# Antibody variants against a polymerase beta nucleotidyltransferase domain protein

The target is a polymerase beta nucleotidyltransferase domain-containing protein from Geobacteraceae.

Target sequence: MIHADKEKLKRELVAALAVDENVEKIVIFGSFTRSATPHDMDVAVFCDSKDDYLTLALALRRKLRSLSNVIPIDLLPVTVPYDPASVFLQEINKGEVVYEKRH

Starting antibody Fv, numbered sequentially along each chain: VH: EVQLVESGGGLVQPGGSLRLSCAASGFSVLFKLIHWVRQAPGKGLEWVAYILILEDKKSYADSVKGRFTISADTSKNTAYLQMNSLRAEDTAVYYCARSSFNLWLQRLGDDGRYKYYWGQGTLVTVSS VL: DIQMTQSPSSLSASVGDRVTITCRASQSINDYLAWYQQKPGKAPKLLIYSASSLDSGVPSRFSGSRSGTDFTLTISSLQPEDFATYYCQQSYSGSLTFGQGTKVEIK

Predicted complex (target, then binder):
């Protein structure tokens, strides 16, 4: 396995996802934010979309195909309205915001 | 090794209710996409609903919205389809199907590109 | 919604014939298309996934191909056990959409 620079991985993630106008915010959370040599990347993608949840998830995952060859990625779409009691939202709120759409 | 067994079908009058079960073995339903698909006698295949249990996300075909509820019990490794206000046009064989897709744990190259594994079906007949 | 237009609705053929069935998607679905065979009283059986990948145990006389939004199932030399109804199915979106089916009958 070839380890990639964490900052390069972040830039590639943002480049792949931010082209989608529905993407409002991207957060990396979990062990990636705490490790110098991460083995995977947990990604929350905040979307303003009325599309079916699974349809949206599949579209976002397709954008990460090339990057997923470099590091395993677990992608979680987050759509409004969201459940503030969600365990996943608590972990996501501890994460690093790597993209946030203006406005 | 992977098995899906549907049960709970039967004869019911219009306006009645049934609950279908899809018992899984060889995998955990928690991490999988589970669908219900139906086939009326002599007709084609029609998608009914899906559930993503871990994310608590569900979706329904327009023909069943408000009448059918998909759910799961992870302690029994079983998905359910609660069917209320049944109509004659709901008469069909009901299949459950699972994909190899895990929303959280999917890695490129081992998902089978949404290969689906089907149960053998359970017949629901809605008639007077 | 993604519509799958399957043709023909039925065909008659003889053992040994080359059979071609087509599906057209109403939008791009990449290679997220499967082909199923179904015999009366049985569950659908997967033949092809990812447009062109043969499922395990499926005879090599079955093949799938894609050109844009057009998908083709080919049986190179029809056998007696191949008389069945065939369905295409997209899995690009969360809701699955099936073609209307093609019944292959013995001539």
């Amino acid at each position: 396995m070839i380890h990639a620079d964490k900052e390069k991985l972040k830039r590639e993630l943002v480049a792949a996802l931010a082209v989608d106008e529905n993407v409002e915010k991207i957060v990396i959370f979990g062990s990636f934010t705490r490790s110098a040599t991460p083995h995977d990347m947990d990604v929350a993608v905040f979307c303003d979309s009325k599309d079916d949840y699974l349809t949206l998830a599949l579209a976002l995952r397709r954008k990460l195909r090339s990057l997923s060859n470099v590091i395993p990625i677990d992608l979680l779409p987050v759509t409004v309205p969201y459940d503030p009691a969600s365990v996943f939202l608590q972990e996501i709120n501890k994460g690093e915001v790597v993209y946030e759409k203006r406005h | 090794e992977v098995q899906l067994v549907e049960s709970g079908g039967g004869l019911v009058q219009p306006g009645g209710s049934l609950r279908l079960s899809c018992a899984a073995s060889g995998f955990s339903v928690l991490f999988k996409l589970i669908h219900w698909v139906r086939q009326a006698p002599g007709k084609g295949l029609e998608w009914v609903a899906y559930i993503l249990i871990l994310e608590d996300k569900k979706s329904y075909a327009d023909s069943v919205k408000g009448r059918f509820t998909i759910s799961a019990d992870t302690s029994k490794n079983t998905a359910y389809l609660q069917m209320n206000s049944l109509r004659a046009e709901d008469t069909a064989v009901y299949y459950c199907a699972r994909s190899s897709f895990n929303l959280w744990l999917q890695r490129l190259g081992d998902d089978g590109r949404y290969k689906y594994y089907w149960g053998q079906g359970t017949l629901v007949t809605v008639s007077s | 919604d993604i519509q799958m237009t399957q043709s023909p609705s039925s065909l008659s053929a003889s053992v040994g014939d080359r059979v071609t069935i087509t599906c057209r998607a109403s939008q791009s679905i990449n290679d997220y298309l499967a082909w199923y065979q179904q015999k009366p009283g049985k569950a659908p059986k997967l033949l092809i996934y990812s447009a062109s990948s043969l499922d395990s145990g499926v005879p090599s006389r079955f093949s799938g191909s894609r050109s844009g939004t057009d998908f083709t199932l080919t049986i190179s030399s029809l056998q007696p056990e191949d008389f069945a109804t065939y369905y295409c199915q997209q899995s690009y979106s969360g809701s699955l959409t099936f073609g209307q089916g093609t019944k292959v009958e013995i001539k």

All structures and binding outcomes here are computational predictions, and none has been measured.

## Tyrosines facing target Asp52 and Arg62

With heavy-chain Y50N, computed binding goes down relative to the starting design, the initial reference. Tyr50, in CDR-H2, hydrogen bonds to target Asp52 and the backbone of target Leu54, and rests against both residues. The variant yields no reliable pose, but asparagine is probably too short to reach those partners and has no ring to cover the leucine.

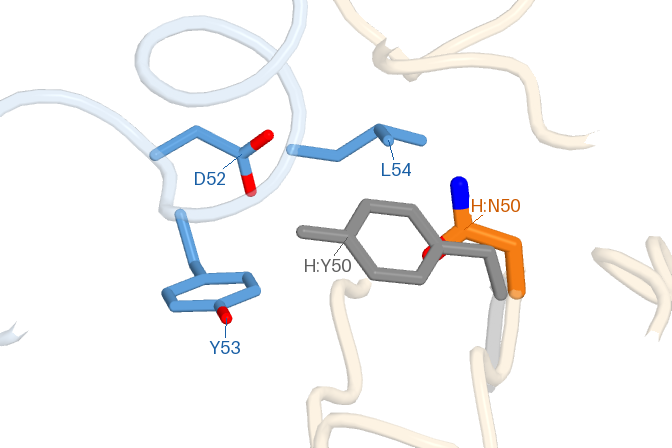
Heavy-chain Y50N overlaid on the reference pose near target Asp52, Tyr53 and Leu54, with the old side chain gray, the new one orange and target residues blue. Each close-up shows one of several predicted models, with close polar atoms joined by dashes; the text follows the consensus of the predictions, so the two can differ.

Light-chain Y92P lowers predicted affinity. In CDR-L3, Tyr92 lies against target Arg62 and hydrogen bonds to it through its own backbone. Proline removes the ring and restricts that backbone, so it could disturb both interactions, though the variant's placement is too uncertain to tell.

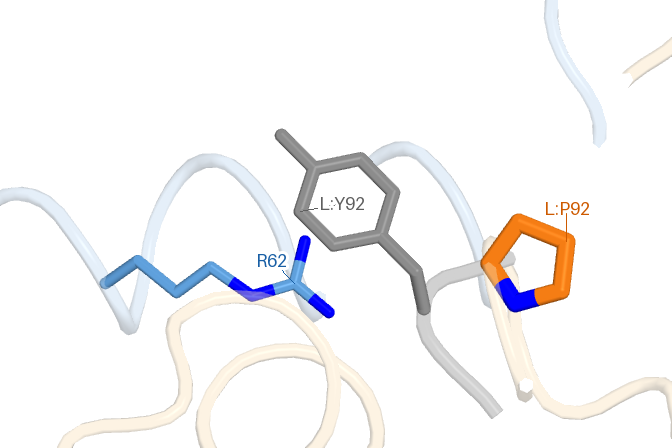
Light-chain Y92P overlaid on the reference pose beside target Arg62.

Pairing heavy-chain Y50R + light-chain Y92W makes computed binding go down. In principle, arginine could pair with target Asp52 and tryptophan could stack on target Arg62, but no dependable pose emerges. Both tyrosines change together, so neither replacement can be singled out.

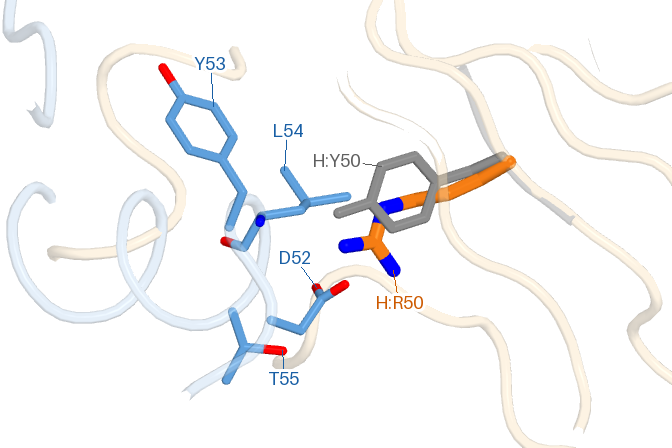
Heavy-chain Y50R overlaid on the reference pose near target Asp52, Tyr53, Leu54 and Thr55.

## The hydrophobic patch and the light-chain edge

Predicted affinity rises with heavy-chain E55F, which becomes the reference. Glu55, in CDR-H2, touches only target Tyr53, whereas phenylalanine keeps that contact and reaches target Leu76 and Phe88. An aromatic ring plausibly suits this hydrophobic patch better than a carboxylate, which is costly to remove from water. Heavy-chain Asn102 also gains a backbone hydrogen bond to target Arg61.

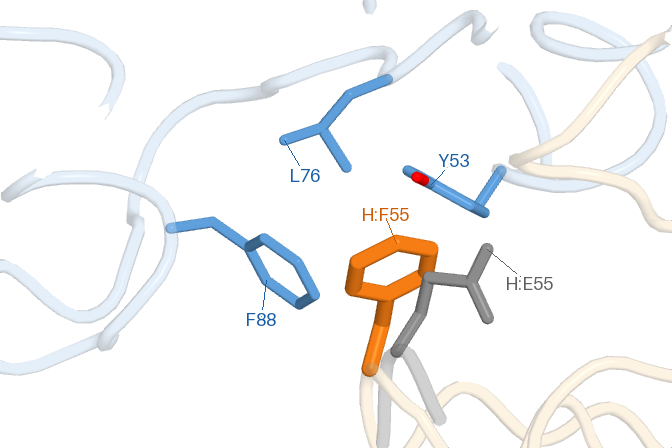
Heavy-chain E55F among target Tyr53, Leu76 and Phe88.

Light-chain S95R sends computed binding up and joins E55F in the reference. Ser95, in CDR-L3, has no consistent target contact, and arginine only grazes target Thr55, while heavy-chain Phe101 loses its contact with target Arg61. These changes do not explain the gain.

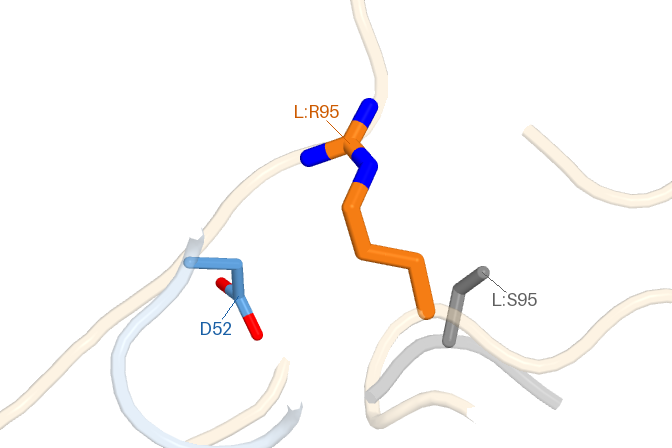
Light-chain S95R shown with target Asp52.

For heavy-chain Y114L + light-chain Y32W, predicted affinity falls. Tyr114, in CDR-H3, sits against target Leu58, and leucine fails to hold that contact. In CDR-L1, tryptophan keeps Tyr32's contact with target Arg62 and adds target Leu58, but gives up a hydrogen bond to target Arg65. Either loss could outweigh the added contact.

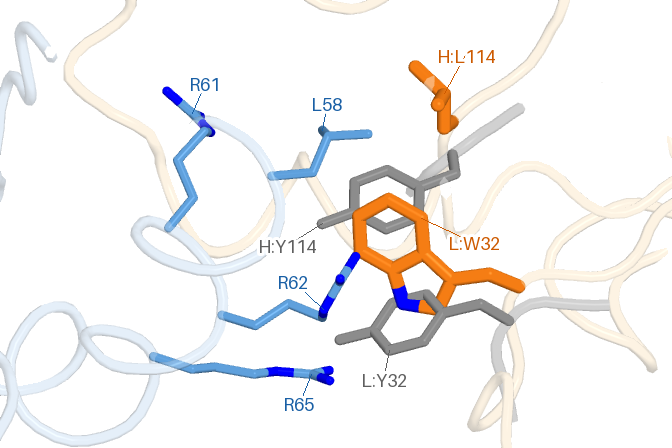
Light-chain Y32W + heavy-chain Y114L near target Leu58, Arg61, Arg62 and Arg65.

Computed binding goes down sharply with light-chain S93I. Ser93, in CDR-L3, only brushes target Thr55 and Leu58, while isoleucine packs against Thr55. Heavy-chain Phe55 and Phe101 also pick up contacts with target Tyr53 and Leu58, respectively. The contacts leave the drop unexplained, although a branched side chain might strain this loop.

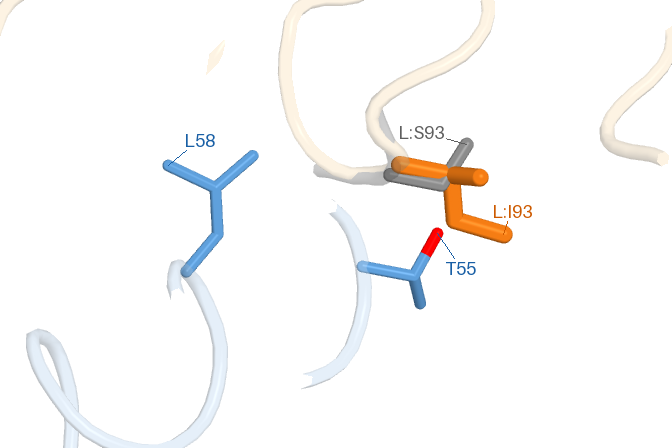
Light-chain S93I beside target Thr55 and Leu58.

Heavy-chain L54K leaves predicted affinity about level, and the reference stands. This CDR-H2 leucine touches target Phe88, whereas lysine finds no stable partner. The backbone hydrogen bond between heavy-chain Gln106 and target Ile73 also disappears, as does the contact between heavy-chain Leu108 and target Asn69. These interactions appear dispensable here.

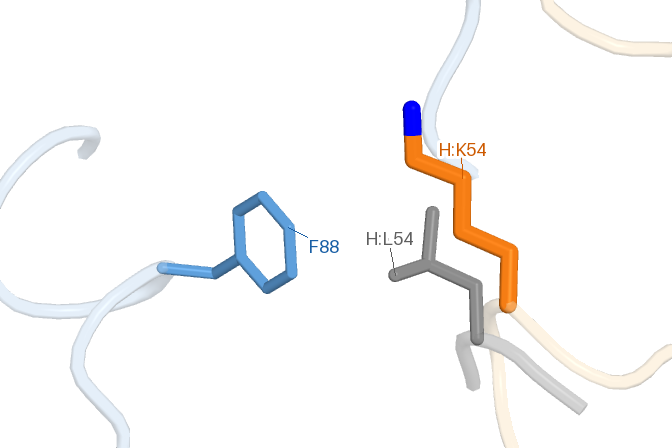
Heavy-chain L54K near target Phe88.

## The target strand and Thr55

Heavy-chain W104F + light-chain G94T brings a large fall in predicted affinity. Trp104, in CDR-H3, shares a backbone hydrogen bond with target Leu75 in a strand, and the backbone of Gly94, in CDR-L3, bonds to target Thr55. The variant has no trustworthy pose. A smaller ring could seat CDR-H3 differently, or threonine could disfavor a loop shape that glycine allows.

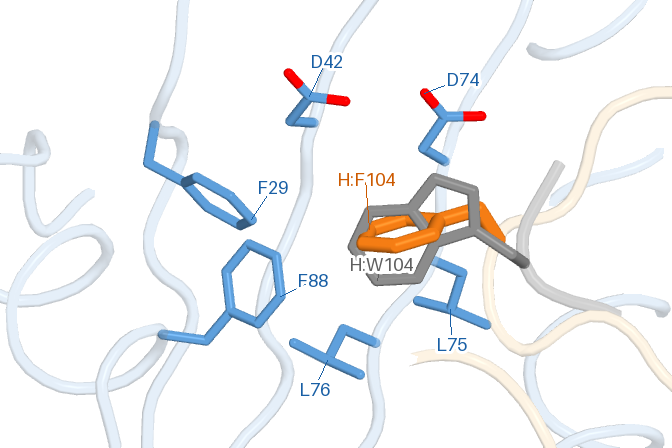
Heavy-chain W104F with target Phe29, Asp42, Asp74, Leu75, Leu76 and Phe88.

With heavy-chain L108M + light-chain G94N, computed binding goes down steeply. Leu108, in CDR-H3, touches target Asn69, and Gly94 supplies the bond to target Thr55, but the variant cannot be placed with confidence. Since methionine is a fairly conservative replacement and both recent variants remove Gly94, suspicion falls on the glycine change, though it is never tested alone.

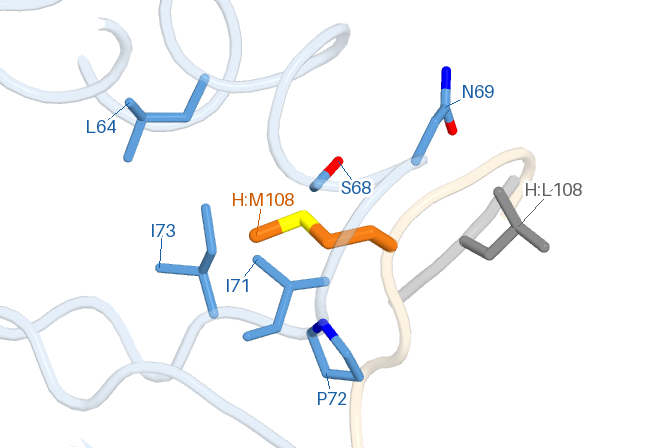
Heavy-chain L108M overlaid on the reference pose near target Leu64, Ser68, Asn69 and Ile73.

Predicted affinity falls a long way for heavy-chain L54I + light-chain S93L. The original residues contact target Phe88 and, lightly, target Thr55 and Leu58, respectively; the new contacts are uncertain. Heavy-chain position 54 tolerates lysine, while isoleucine alone at light-chain position 93 is damaging. This suggests that the light-chain site disfavors bulky hydrophobic residues, without clearing L54I.

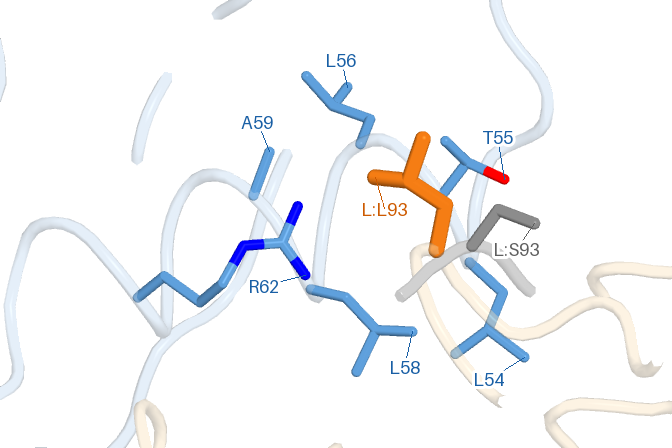
Light-chain S93L overlaid on the reference pose near target Thr55, Leu58, Ala59 and Arg62.

Heavy-chain L33I + Q106G raises predicted affinity, and both replacements enter the reference. In CDR-H1, isoleucine keeps Leu33's contact with target Leu54. In CDR-H3, Gln106 touches target Arg61 and Ser68 and hydrogen bonds to Ser68 and the backbones of Arg61 and Ile73. Glycine trades all this for a backbone hydrogen bond to target Asp74.

Heavy-chain Leu108 moves from target Asn69 onto Arg61 and Leu64, and heavy-chain Leu52 gains contact with target Leu54. Heavy-chain Trp104 loses its bond to target Leu75, and heavy-chain Asp110 its salt bridge to target Arg61. Glycine may let the loop settle with better hydrophobic packing, but the two replacements are not tested separately.

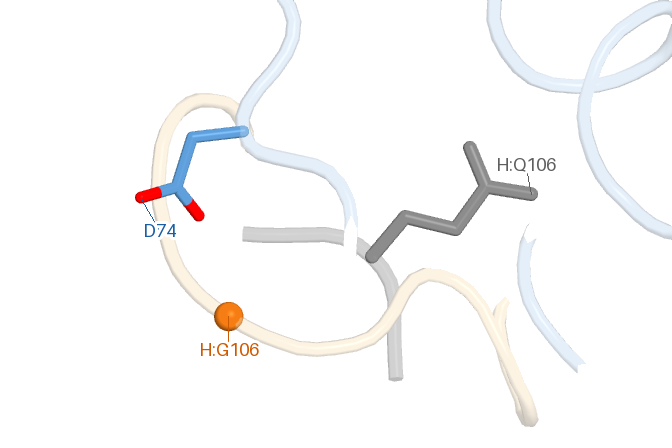
Heavy-chain Q106G near target Asp74, with the previous binder overlaid on the new pose.

## Around target Tyr53 and Arg61

Computed binding goes down heavily with heavy-chain Y50E, and no convincing pose remains. Glutamate removes the ring that covers target Leu54 and would bring a negative charge toward target Asp52, the tyrosine's hydrogen-bond partner. Together with the asparagine and arginine variants, this suggests the site needs tyrosine's combination of ring and hydroxyl.

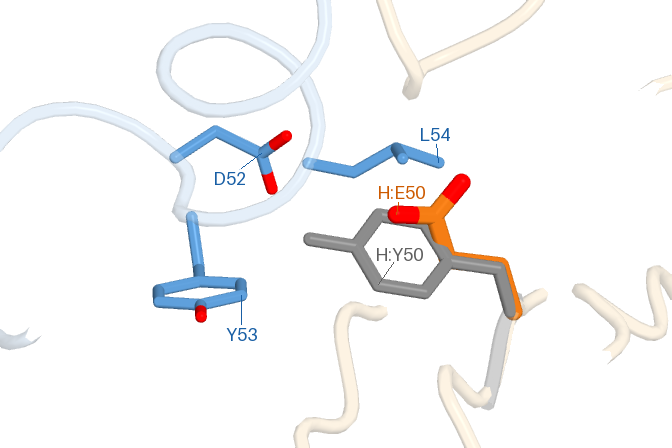
Heavy-chain Y50E overlaid on the reference pose near target Asp52, Tyr53 and Leu54.

Heavy-chain L52W causes predicted affinity to fall sharply. Tryptophan keeps this CDR-H2 leucine's contacts with target Tyr53 and Leu54 and adds target Ala57 and Pro77. However, heavy-chain Leu103 loses its contact with target Leu54 and its backbone bond to target Arg61, and heavy-chain Asp111 loses a salt bridge to that arginine. The large ring seems to gain its contacts by displacing CDR-H3.

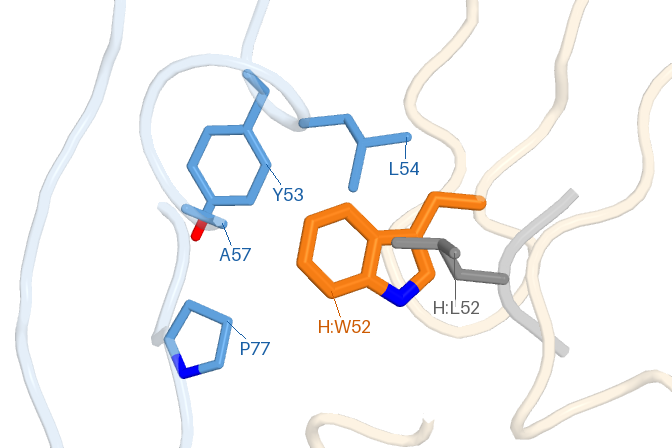
Heavy-chain L52W among target Tyr53, Leu54, Ala57 and Pro77.

Under heavy-chain L52F + L108P, computed binding goes down. Phenylalanine keeps target Tyr53 but loses target Leu54. Proline touches only target Pro72, where Leu108 reaches target Arg61, Leu64, Ser68 and Ile73. Heavy-chain Asp111 also exchanges its salt bridge to target Arg61 for simple contact with target Arg65. Either replacement could be responsible, since each gives up hydrophobic packing.

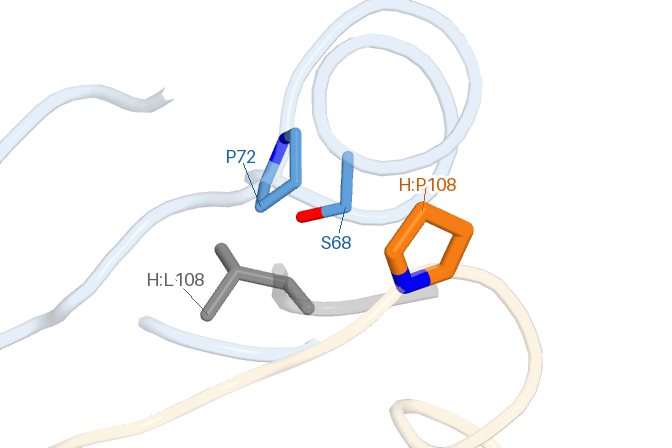
Heavy-chain L108P near target Ser68 and Pro72, with the reference binder overlaid on the new pose.

Predicted affinity falls steeply with heavy-chain D111F. Asp111, in CDR-H3, forms the salt bridge to target Arg61, which phenylalanine cannot make. The variant's pose is unresolved, but losing a negative charge beside an arginine-rich helix is a likely cause.

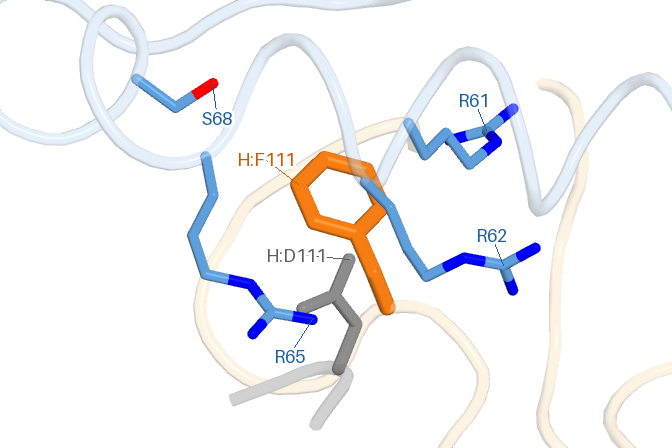
Heavy-chain D111F near target Arg61, Arg62, Arg65 and Ser68.

Heavy-chain S59P + G112F makes computed binding go down by a wide margin. In CDR-H2, proline still touches target Asp52 but lacks Ser59's hydrogen bond to it. In CDR-H3, phenylalanine reaches target Arg61 and Arg65, where Gly112 has no lasting contact. Meanwhile, heavy-chain Leu52 and Leu103 both leave target Leu54, and heavy-chain Trp104 leaves target Leu76. Either replacement may shift the loops away from these hydrophobic residues.

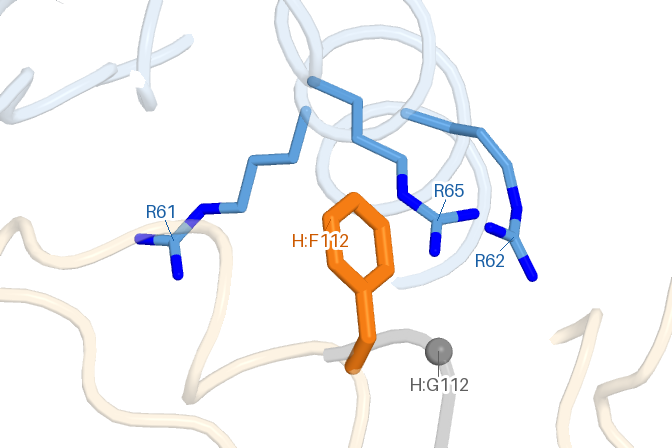
Heavy-chain G112F beside target Arg61, Arg62 and Arg65.

## The overall interface

The best design carries heavy-chain L33I + E55F + Q106G and light-chain S95R. Its predicted affinity is far above that of the start, and its interface is modelled with confidence.

Final sequence: VH: EVQLVESGGGLVQPGGSLRLSCAASGFSVLFKIIHWVRQAPGKGLEWVAYILILFDKKSYADSVKGRFTISADTSKNTAYLQMNSLRAEDTAVYYCARSSFNLWLGRLGDDGRYKYYWGQGTLVTVSS VL: DIQMTQSPSSLSASVGDRVTITCRASQSINDYLAWYQQKPGKAPKLLIYSASSLDSGVPSRFSGSRSGTDFTLTISSLQPEDFATYYCQQSYSGRLTFGQGTKVEIK

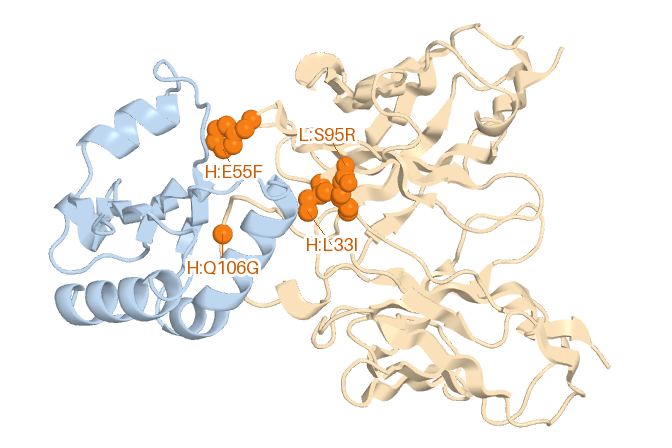
The whole final complex, with the target pale blue, the binder pale orange and side chains that differ from the start as orange spheres.

Around target Asp52, Tyr53 and Leu54, the predictions favor heavy-chain Tyr50 and Ser59 as hydrogen-bond partners, with aliphatic residues at heavy-chain positions 33, 52 and 103. They favor phenylalanine over glutamate at heavy-chain position 55, which covers the patch at target Leu76 and Phe88 alongside heavy-chain Trp104.

At target Arg61, the preferred arrangement combines heavy-chain Asp111's negative charge, Leu108's packing and backbone bonds from Asn102 and Leu103, with Gly106 bonding to target Asp74 nearby. Aromatic residues cover the adjoining helix surface: heavy-chain Phe101 and Tyr114 on target Leu58, and light-chain Tyr32 and Tyr92 on target Arg62. Beside target Thr55, the predictions favor small residues, light-chain Ser93 and Gly94, with arginine at light-chain position 95 for reasons that remain unclear.

They disfavor replacing heavy-chain Tyr50 or Asp111, putting proline at light-chain position 92, and adding bulk at heavy-chain position 52 or light-chain position 93. Extra contacts at one position are a poor guide to predicted affinity, especially when CDR-H3 loses its hold elsewhere.